Designing a nanobody against a DUF3055 family protein

The target is a DUF3055 family protein: MMNTHAQEMIRESENKEIHLKMIEFNVRGNDVVATFLYEDLFEAEDVHLAPRPKDPMFLHVDDLEEITEALDEKGIAYHIRNDEFI

The starting binder is a nanobody: EVQLVESGGGLVQPGGSLRLSCAASGFTVSDYYMSWVRQAPGKGLEWIGRISRSGYITYNPSLKSLVTISRDNSKNTLYLQMNSLRAEDTATYYCARENEYDYSSPGDLSGLAYWGQGTTVTVSS

In silico complex, binder last:
């Protein structure tokens, strides 16, 4: 069974308009902020708008391993920082 | 004290098989992400695969057909089974444990904090 957050992350990795480089998980206590980092996406002919990066996702630390295992299966890169005030 | 001790290396003929062991002490092997890494003489480090705390295994795609990682929690030991060995598989093989505070998706070696001494595999006719 796949976590809803993991499904969203996988969907973003498959976005053809903006290329996800990696997901950075910042863990502080029980709270996790997942930030989406992209390859530089530019297209000189795209005059109407640039693709919009996905906003950060807010997660509970208990879900983190299930999410990262789903990302591992799909080969999606990430970095986890388990940092409580440094 | 965290300690990792690899064993099972030696001389093997091409096409042969070998199972390496990594005995862990000072921590419970199933509480950490664990990896196998190798280094051929004169080459850089090559990640082989990783097993998660729950037992989910991710392999280097170029090696996936040649290796199998397993873990025996009752013996606190990680294994690497290698089949159809070739001369290019000659290397020192290491097991390593991820940092509990800071780690990355599989294949990024920067998160590996504790390493064993390695065990040497030589594939030669």
């Amino acid at each position: 069974m796949m976590n809803t957050h993991a499904q969203e992350m996988i969907r973003e990795s498959e976005n053809k308009e903006i290329h996800l480089k990696m997901i950075e998980f910042n863990v502080r206590g029980n709270d996790v902020v997942a930030t989406f980092l992209y390859e530089d996406l530019f297209e000189a002919e795209d005059v109407h708008l640039a693709p919009r990066p996905k906003d950060p996702m807010f997660l509970h630390v208990d879900d983190l391993e299930e999410i990262t295992e789903a990302l591992d299966e799909k080969g999606i890169a990430y970095h986890i920082r388990n940092d409580e005030f440094i | 004290e965290v300690q990792l001790v690899e064993s099972g290396g030696g001389l093997v003929q091409p096409g042969g098989s070998l199972r390496l062991s990594c005995a862990a002490s000072g921590f419970t092997v199933s509480d950490y992400y664990m990896s196998w890494v190798r280094q051929a003489p004169g080459k850089g480090l090559e990640w082989i695969g990783r097993i998660s705390r729950s037992g989910y295994i991710t392999y280097n795609p170029s090696l996936k057909s040649l290796v199998t990682i397993s873990r025996d929690n009752s013996k606190n030991t990680l294994y690497l089974q290698m089949n159809s060995l070739r001369a290019e598989d000659t290397a020192t093989y290491y097991c390593a444990r991820e940092n509990e505070y800071d780690y990355s998706s599989p294949g990024d070696l920067s998160g590996l904090a504790y390493w064993g001494q390695g065990t040497t595999v030589t594939v030669s006719s």

The site combines an acidic helix, bearing target Glu65, Glu69 and Asp72, with a strand running from target Tyr78 to Asn82. The binder's CDR2 loop faces the helix, while CDR3 pairs with the strand through backbone hydrogen bonds. Numbering is sequential along each chain, not by an antibody scheme.

All structures and outcomes here come from computational prediction, not measurement. Each trial makes swaps in the best design so far and is compared with it, and only swaps from a higher-ranking variant are carried forward.

Trial 1 swaps Ser54 to Leu and Tyr103 to Asn, and the variant ranks lower. Ser54 hydrogen bonds to target Glu65 and Glu69, while Tyr103 pairs its backbone with target Ile80 and rests against it. The variant has no reliable pose, so its contacts are unknown, but placing a greasy leucine beside two acids may be costly.

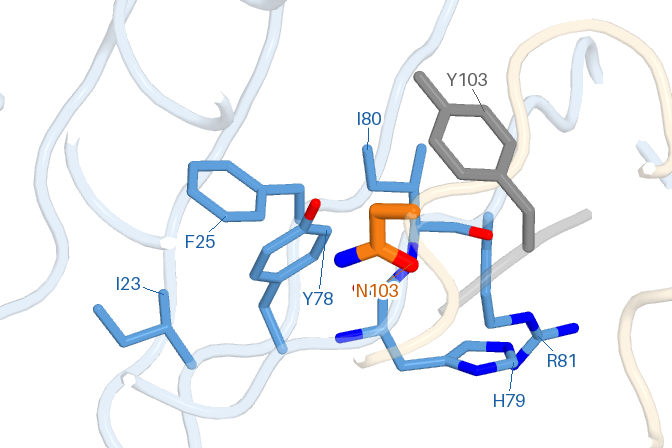
Tyr103 to Asn near target Tyr78, His79 and Ile80, with the old side chain gray, the new one orange and target residues blue. The close-ups each come from a single predicted structure, whose polar contacts are dashed; the description keeps to bonds found in a majority of the models.

Trial 2 changes Val29 to Ile, Tyr56 to Thr and Ser104 to Glu. Predicted binding is reduced. Val29 makes no consistent contact, but Tyr56 lies against target Glu69 and Ser104 hydrogen bonds to target His79. The new arrangement is uncertain, though threonine probably cannot cover the surface that a tyrosine ring does.

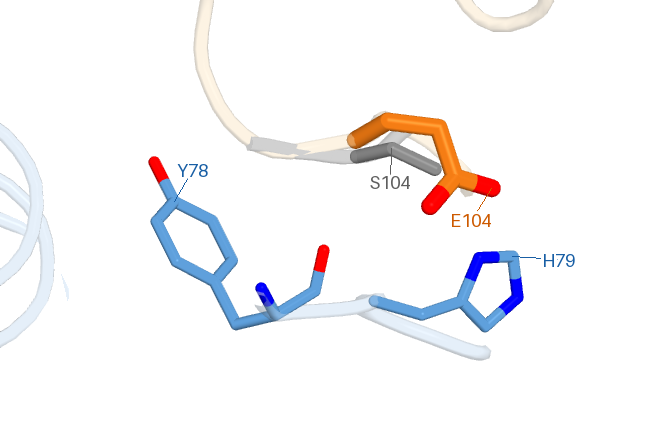
Ser104 to Glu beside target Tyr78 and His79.

Trial 3, Arg50 to His with Arg53 to Val, is predicted to be deleterious. Arg50 forms a salt bridge with target Asp72 and a hydrogen bond with target Tyr78, and Arg53 pairs with target Glu65. No dependable model of the variant emerges, but removing positive charge opposite an acidic helix is a plausible cause.

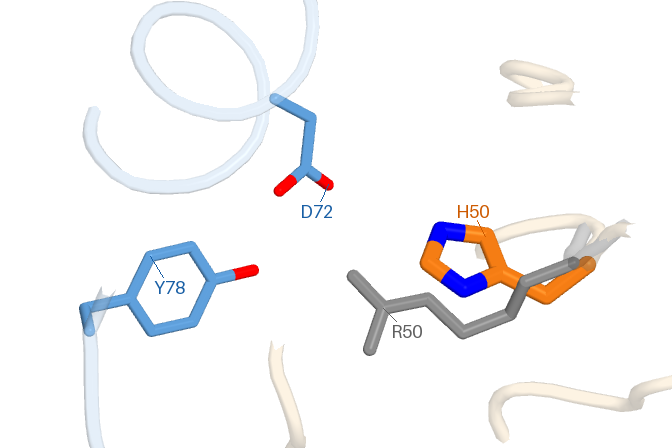
Arg50 to His beside target Asp72 and Tyr78.

Trial 4 swaps Ser52 to Trp and Tyr101 to Phe, and is predicted to weaken binding. Ser52 hydrogen bonds to target Glu69, and Tyr101 pairs with target Asn82 through its backbone, as phenylalanine also could. Suspicion therefore leans toward the bulky tryptophan, although the new contacts are unresolved.

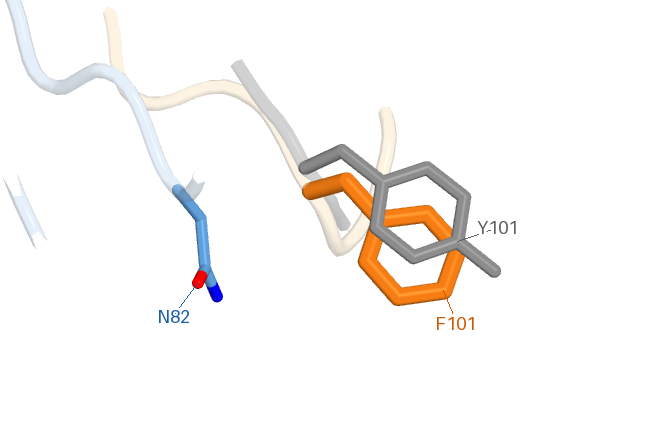
Tyr101 to Phe beside target Asn82.

Trial 5 changes Ser52 to Lys, Asp102 to Glu and Ser104 to Trp. It ranks far higher. Where Ser52 hydrogen bonded to target Glu69, lysine lies along that residue, hydrogen bonds to target Thr68 and forms a salt bridge with target Asp72. The longer Glu102 keeps the hydrogen bond to target His79 and now also presses against it and target Arg81. Trp104 trades serine's hydrogen bond for packing against target Met22 and His79, surfaces well suited to a broad aromatic ring. No swap can be credited alone, and all three enter the best design so far.

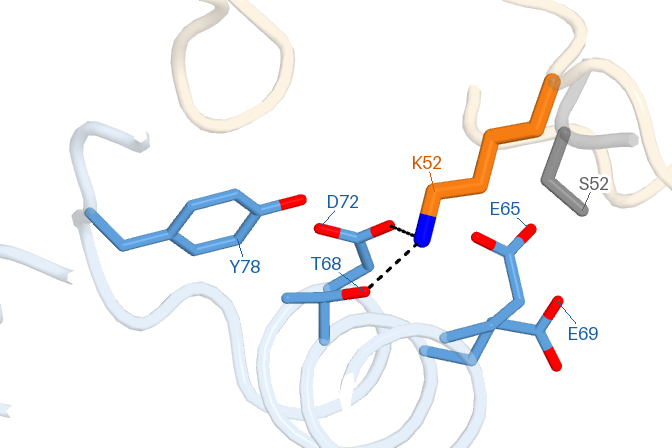
Ser52 to Lys among target Thr68, Glu69 and Asp72.

Trial 6 makes the swaps Lys52 to Ser, Trp104 to Met and Ser105 to Met, and predicted binding is greatly reduced. The lysine and tryptophan that supplied those new contacts are gone. So is Ser105, which nestles against target Ala77 and Tyr78 and hydrogen bonds to the latter's backbone. Methionine may be too large there, though the variant cannot be placed reliably.

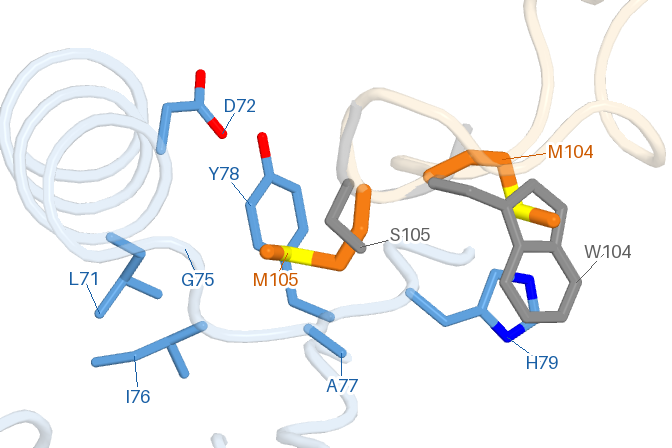
Ser105 to Met and Trp104 to Met near target Ala77, Tyr78 and His79.

Trial 7 changes Tyr56 to Arg, Thr58 to Arg and Pro106 to Arg, and is predicted to destabilize the complex strongly. Tyr56 covers target Glu69 and Asp72, Thr58 grazes that aspartate, and Pro106 sits against it and target Tyr78. The arginine variant finds no clear pose. Positive charge near an acidic helix is apparently no substitute for well-fitted rings.

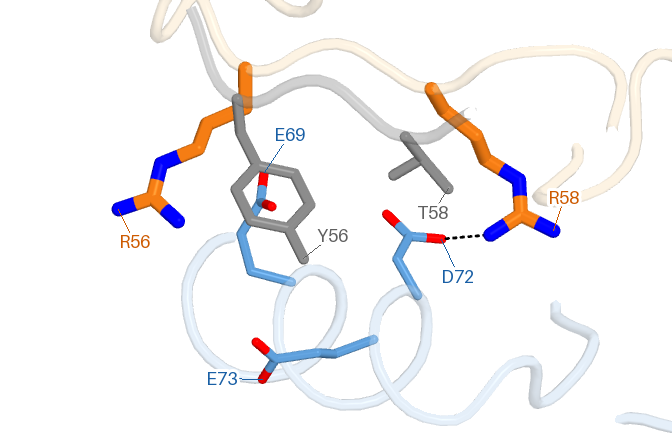
Tyr56 to Arg and Thr58 to Arg opposite target Glu69, Asp72 and Glu73.

Trial 8, Trp104 to Ala with Ser105 to Leu, ranks far lower. Its structure is uncertain, but alanine is unlikely to span target Met22 and His79 as tryptophan does, and leucine may crowd the close approach to target Tyr78.

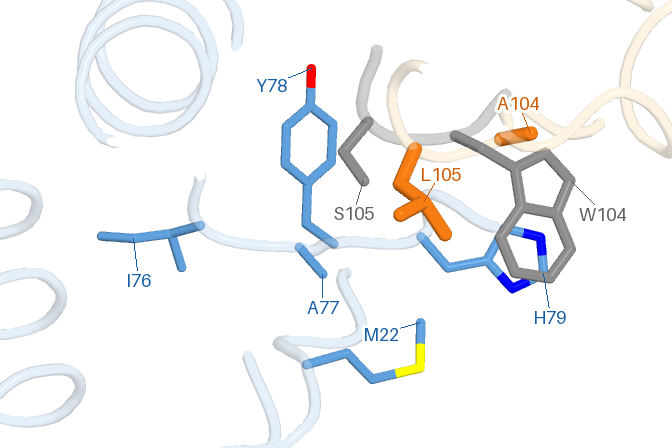
Ser105 to Leu and Trp104 to Ala near target Met22, Ala77, Tyr78 and His79.

Trial 9 swaps Tyr56 to Trp and Tyr103 to Trp, and ranks lower. Trp103 keeps the backbone pairing and packing with target Ile80 and also reaches target Asn82. Trp56 still touches target Glu69 but loses target Asp72, and the salt bridge from binder Arg53 to target Glu65 disappears. Losses along the helix may outweigh the added contact on the strand.

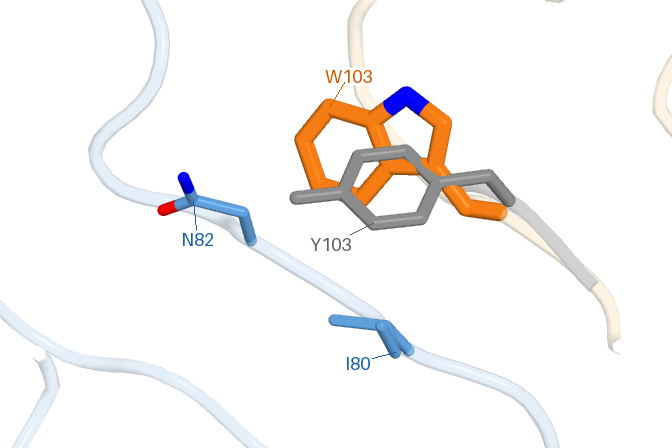
Tyr103 to Trp beside target Ile80 and Asn82.

Trial 10 changes Lys52 to Ser, Tyr56 to Ser and Trp104 to Ser, and is predicted to be strongly deleterious. The original side chains cover target Glu69 and Asp72 on the helix and target Met22 and His79 on the strands. Serines probably leave both patches exposed, although no trustworthy pose confirms it.

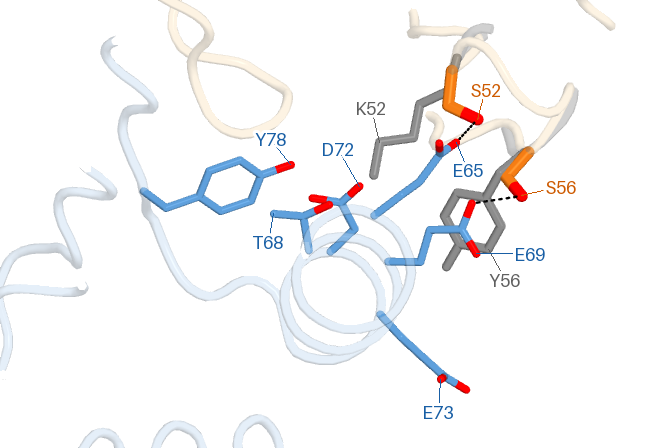
Lys52 to Ser and Tyr56 to Ser opposite target Thr68, Glu69 and Asp72.

Trial 11 combines Tyr33 to Lys, Lys52 to Ile and Trp104 to Ser. Predicted binding is sharply reduced, and the new contacts cannot be assigned. Tyr33 only brushes target Glu65, so the changes at positions 52 and 104, which make fuller contact, are likelier causes.

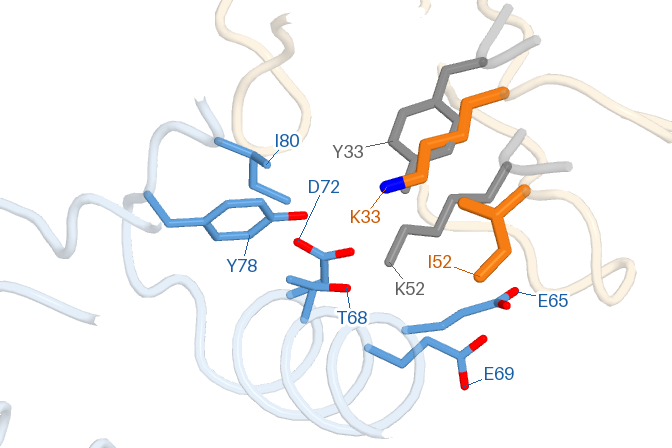
Lys52 to Ile and Tyr33 to Lys near target Glu65, Glu69, Asp72 and Ile80.

Trial 12 swaps Tyr56 to Ser, Glu102 to Asp and Trp104 to Ser, and ranks far lower. Each swap shortens a side chain that lies against the target, with Glu102 and Trp104 both meeting target His79. Lys52 remains, yet the pose is poorly defined, suggesting that its salt bridge cannot make up for lost packing.

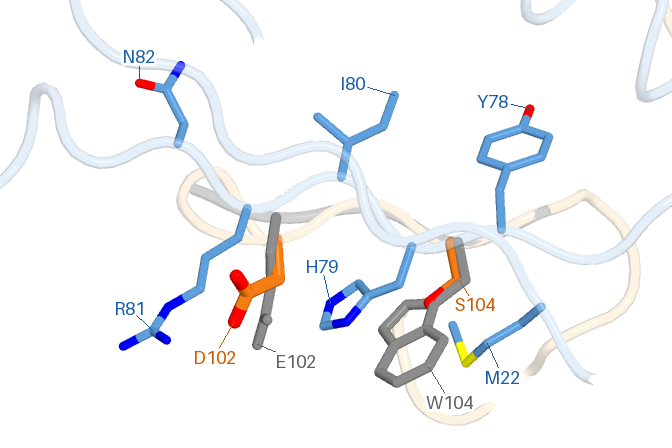
Glu102 to Asp and Trp104 to Ser around target Met22, His79 and Arg81.

Trial 13, Trp104 to Phe with Ser105 to Arg, is predicted to weaken binding greatly. Phenylalanine offers target Met22 and His79 a smaller ring, and arginine needs far more room than serine beside target Ala77. Without a credible pose, either could be responsible.

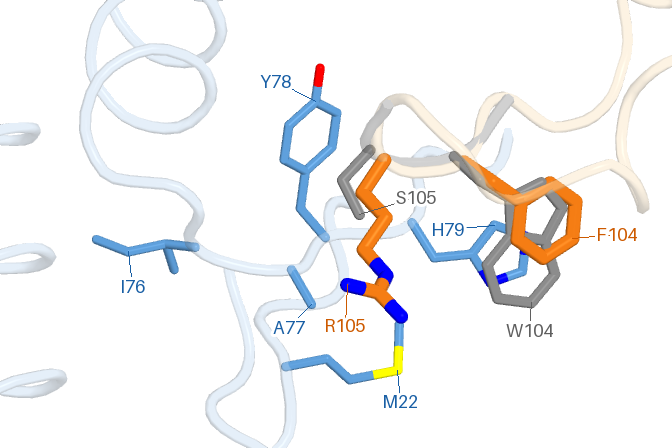
Ser105 to Arg and Trp104 to Phe near target Met22, Ala77, Tyr78 and His79.

Trial 14 changes Thr58 to Ala, Tyr101 to Phe and Ser105 to Arg. It ranks far lower, with no settled pose even though Trp104 stays. Thr58 is marginal to the interface, and phenylalanine could in principle keep Tyr101's contacts with target Asn82 and Phe85. That makes replacing Ser105 the likeliest cause.

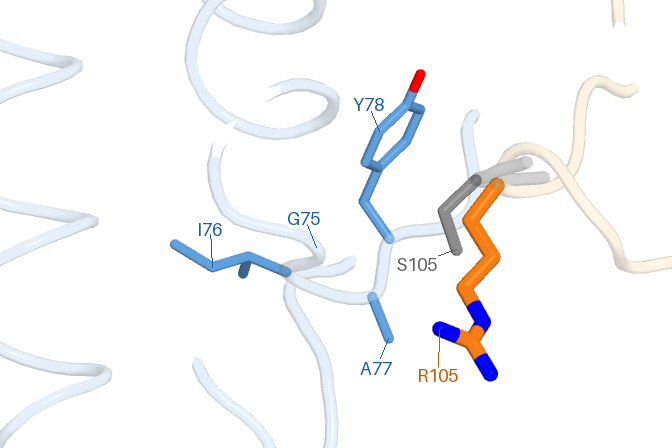
Ser105 to Arg beside target Ile76, Ala77 and Tyr78.

Trial 15 swaps Lys52 to Thr and Tyr103 to Asn, and predicted binding is greatly improved. Thr52 has no lasting contact in place of lysine's hold on the helix, while Asn103 retains the backbone pairing and packing with target Ile80. Elsewhere, binder Glu100 gains contact with target Phe85. However, binder Arg53 loses its salt bridge, Ser54 its hydrogen bond to target Glu69, and Glu102 its contact with target Arg81. These contacts do not explain so large a gain. Since Asn103 also appears in trial 1, its effect either depends on context or is outweighed by a partner swap. Both swaps join the best design so far.

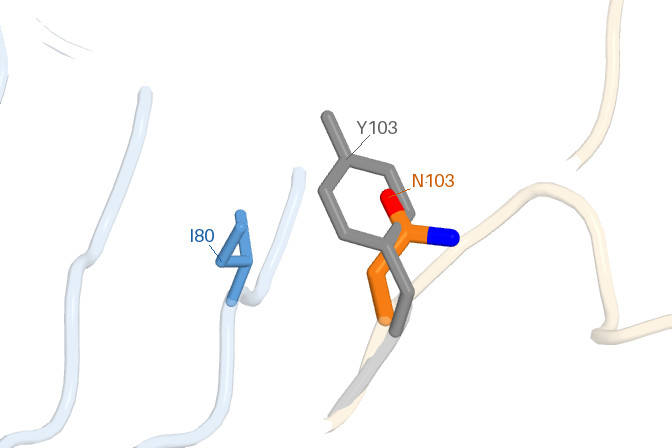
Tyr103 to Asn beside target Ile80.

Trial 16 makes the swaps Tyr56 to Lys, Tyr101 to Val and Ser105 to Trp, and is predicted to destabilize the complex severely. Tyr56 covers target Glu69 and Asp72, and Tyr101 now rests on target Phe85 and Ile86. The variant's placement is unclear, but it plausibly suffers from losing both rings and crowding the strand at target Tyr78.

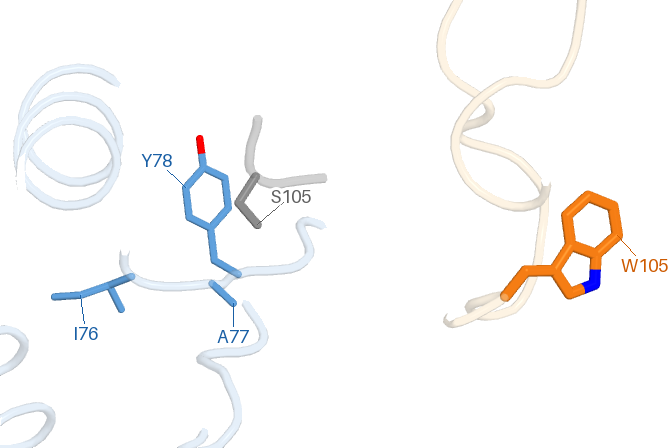
Ser105 to Trp beside target Ile76, Ala77 and Tyr78.

Trial 17 changes Tyr33 to Thr, Tyr56 to His and Glu102 to Ile, and ranks far lower. Tyr33 only skims target Ile80. Histidine may cover the helix less well than Tyr56, and isoleucine's side chain cannot reproduce Glu102's hydrogen bond to target His79. No reliable pose is available to check either idea.

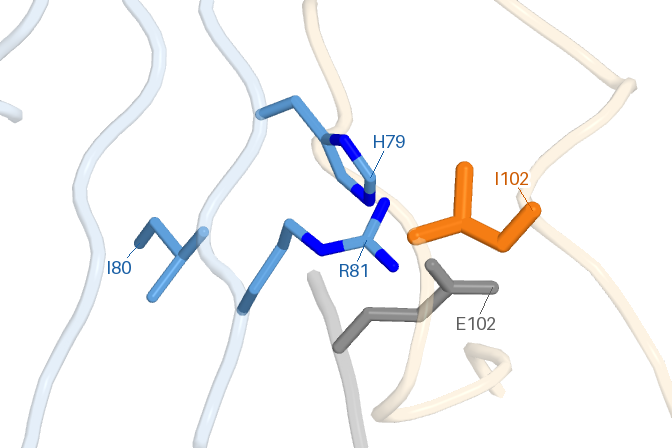
Glu102 to Ile near target His79, Ile80 and Arg81.

The overall best design comes from trial 15 and ranks far higher than the start. Its net swaps are Ser52 to Thr, Asp102 to Glu, Tyr103 to Asn and Ser104 to Trp.

Its sequence is: EVQLVESGGGLVQPGGSLRLSCAASGFTVSDYYMSWVRQAPGKGLEWIGRITRSGYITYNPSLKSLVTISRDNSKNTLYLQMNSLRAEDTATYYCARENEYENWSPGDLSGLAYWGQGTTVTVSS

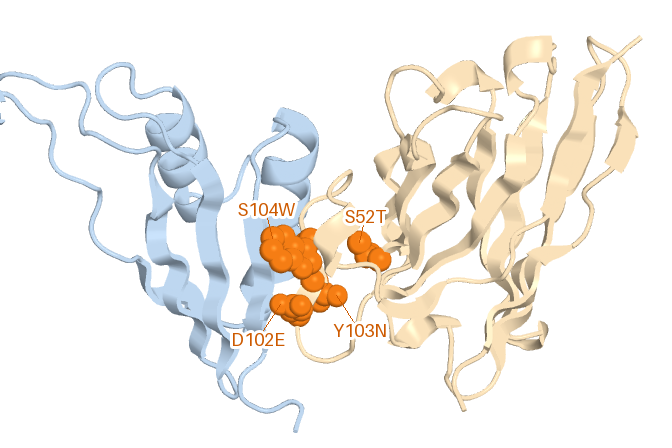
The whole final complex, with the target pale blue, the binder pale orange and side chains that differ from the start as orange spheres.

Against this target, the predictions favor a CDR3 that pairs its backbone with the strand, joining binder positions 101, 103 and 105 to target Asn82, Ile80 and Tyr78. The favored side chains are tyrosine at 101 against target Phe85 and Ile86, glutamate at 102 for target His79, tryptophan at 104 across target Met22 and His79, and a small serine at 105 followed by Pro106. Position 103 need not be aromatic.

On the helix, the predictions favor binder Arg50 paired with target Asp72, Tyr56 lying over target Glu69 and Asp72, and a small polar Ser54 near target Glu65. Position 52 needs no salt bridge, since threonine there, together with Asn103, ranks highest. The changes to avoid are enlarging Ser105, shrinking Trp104, replacing Tyr56, removing Arg50 and Arg53 together, and trading fitted rings for extra positive charge. Because every trial combines swaps, these preferences for individual positions remain inferences.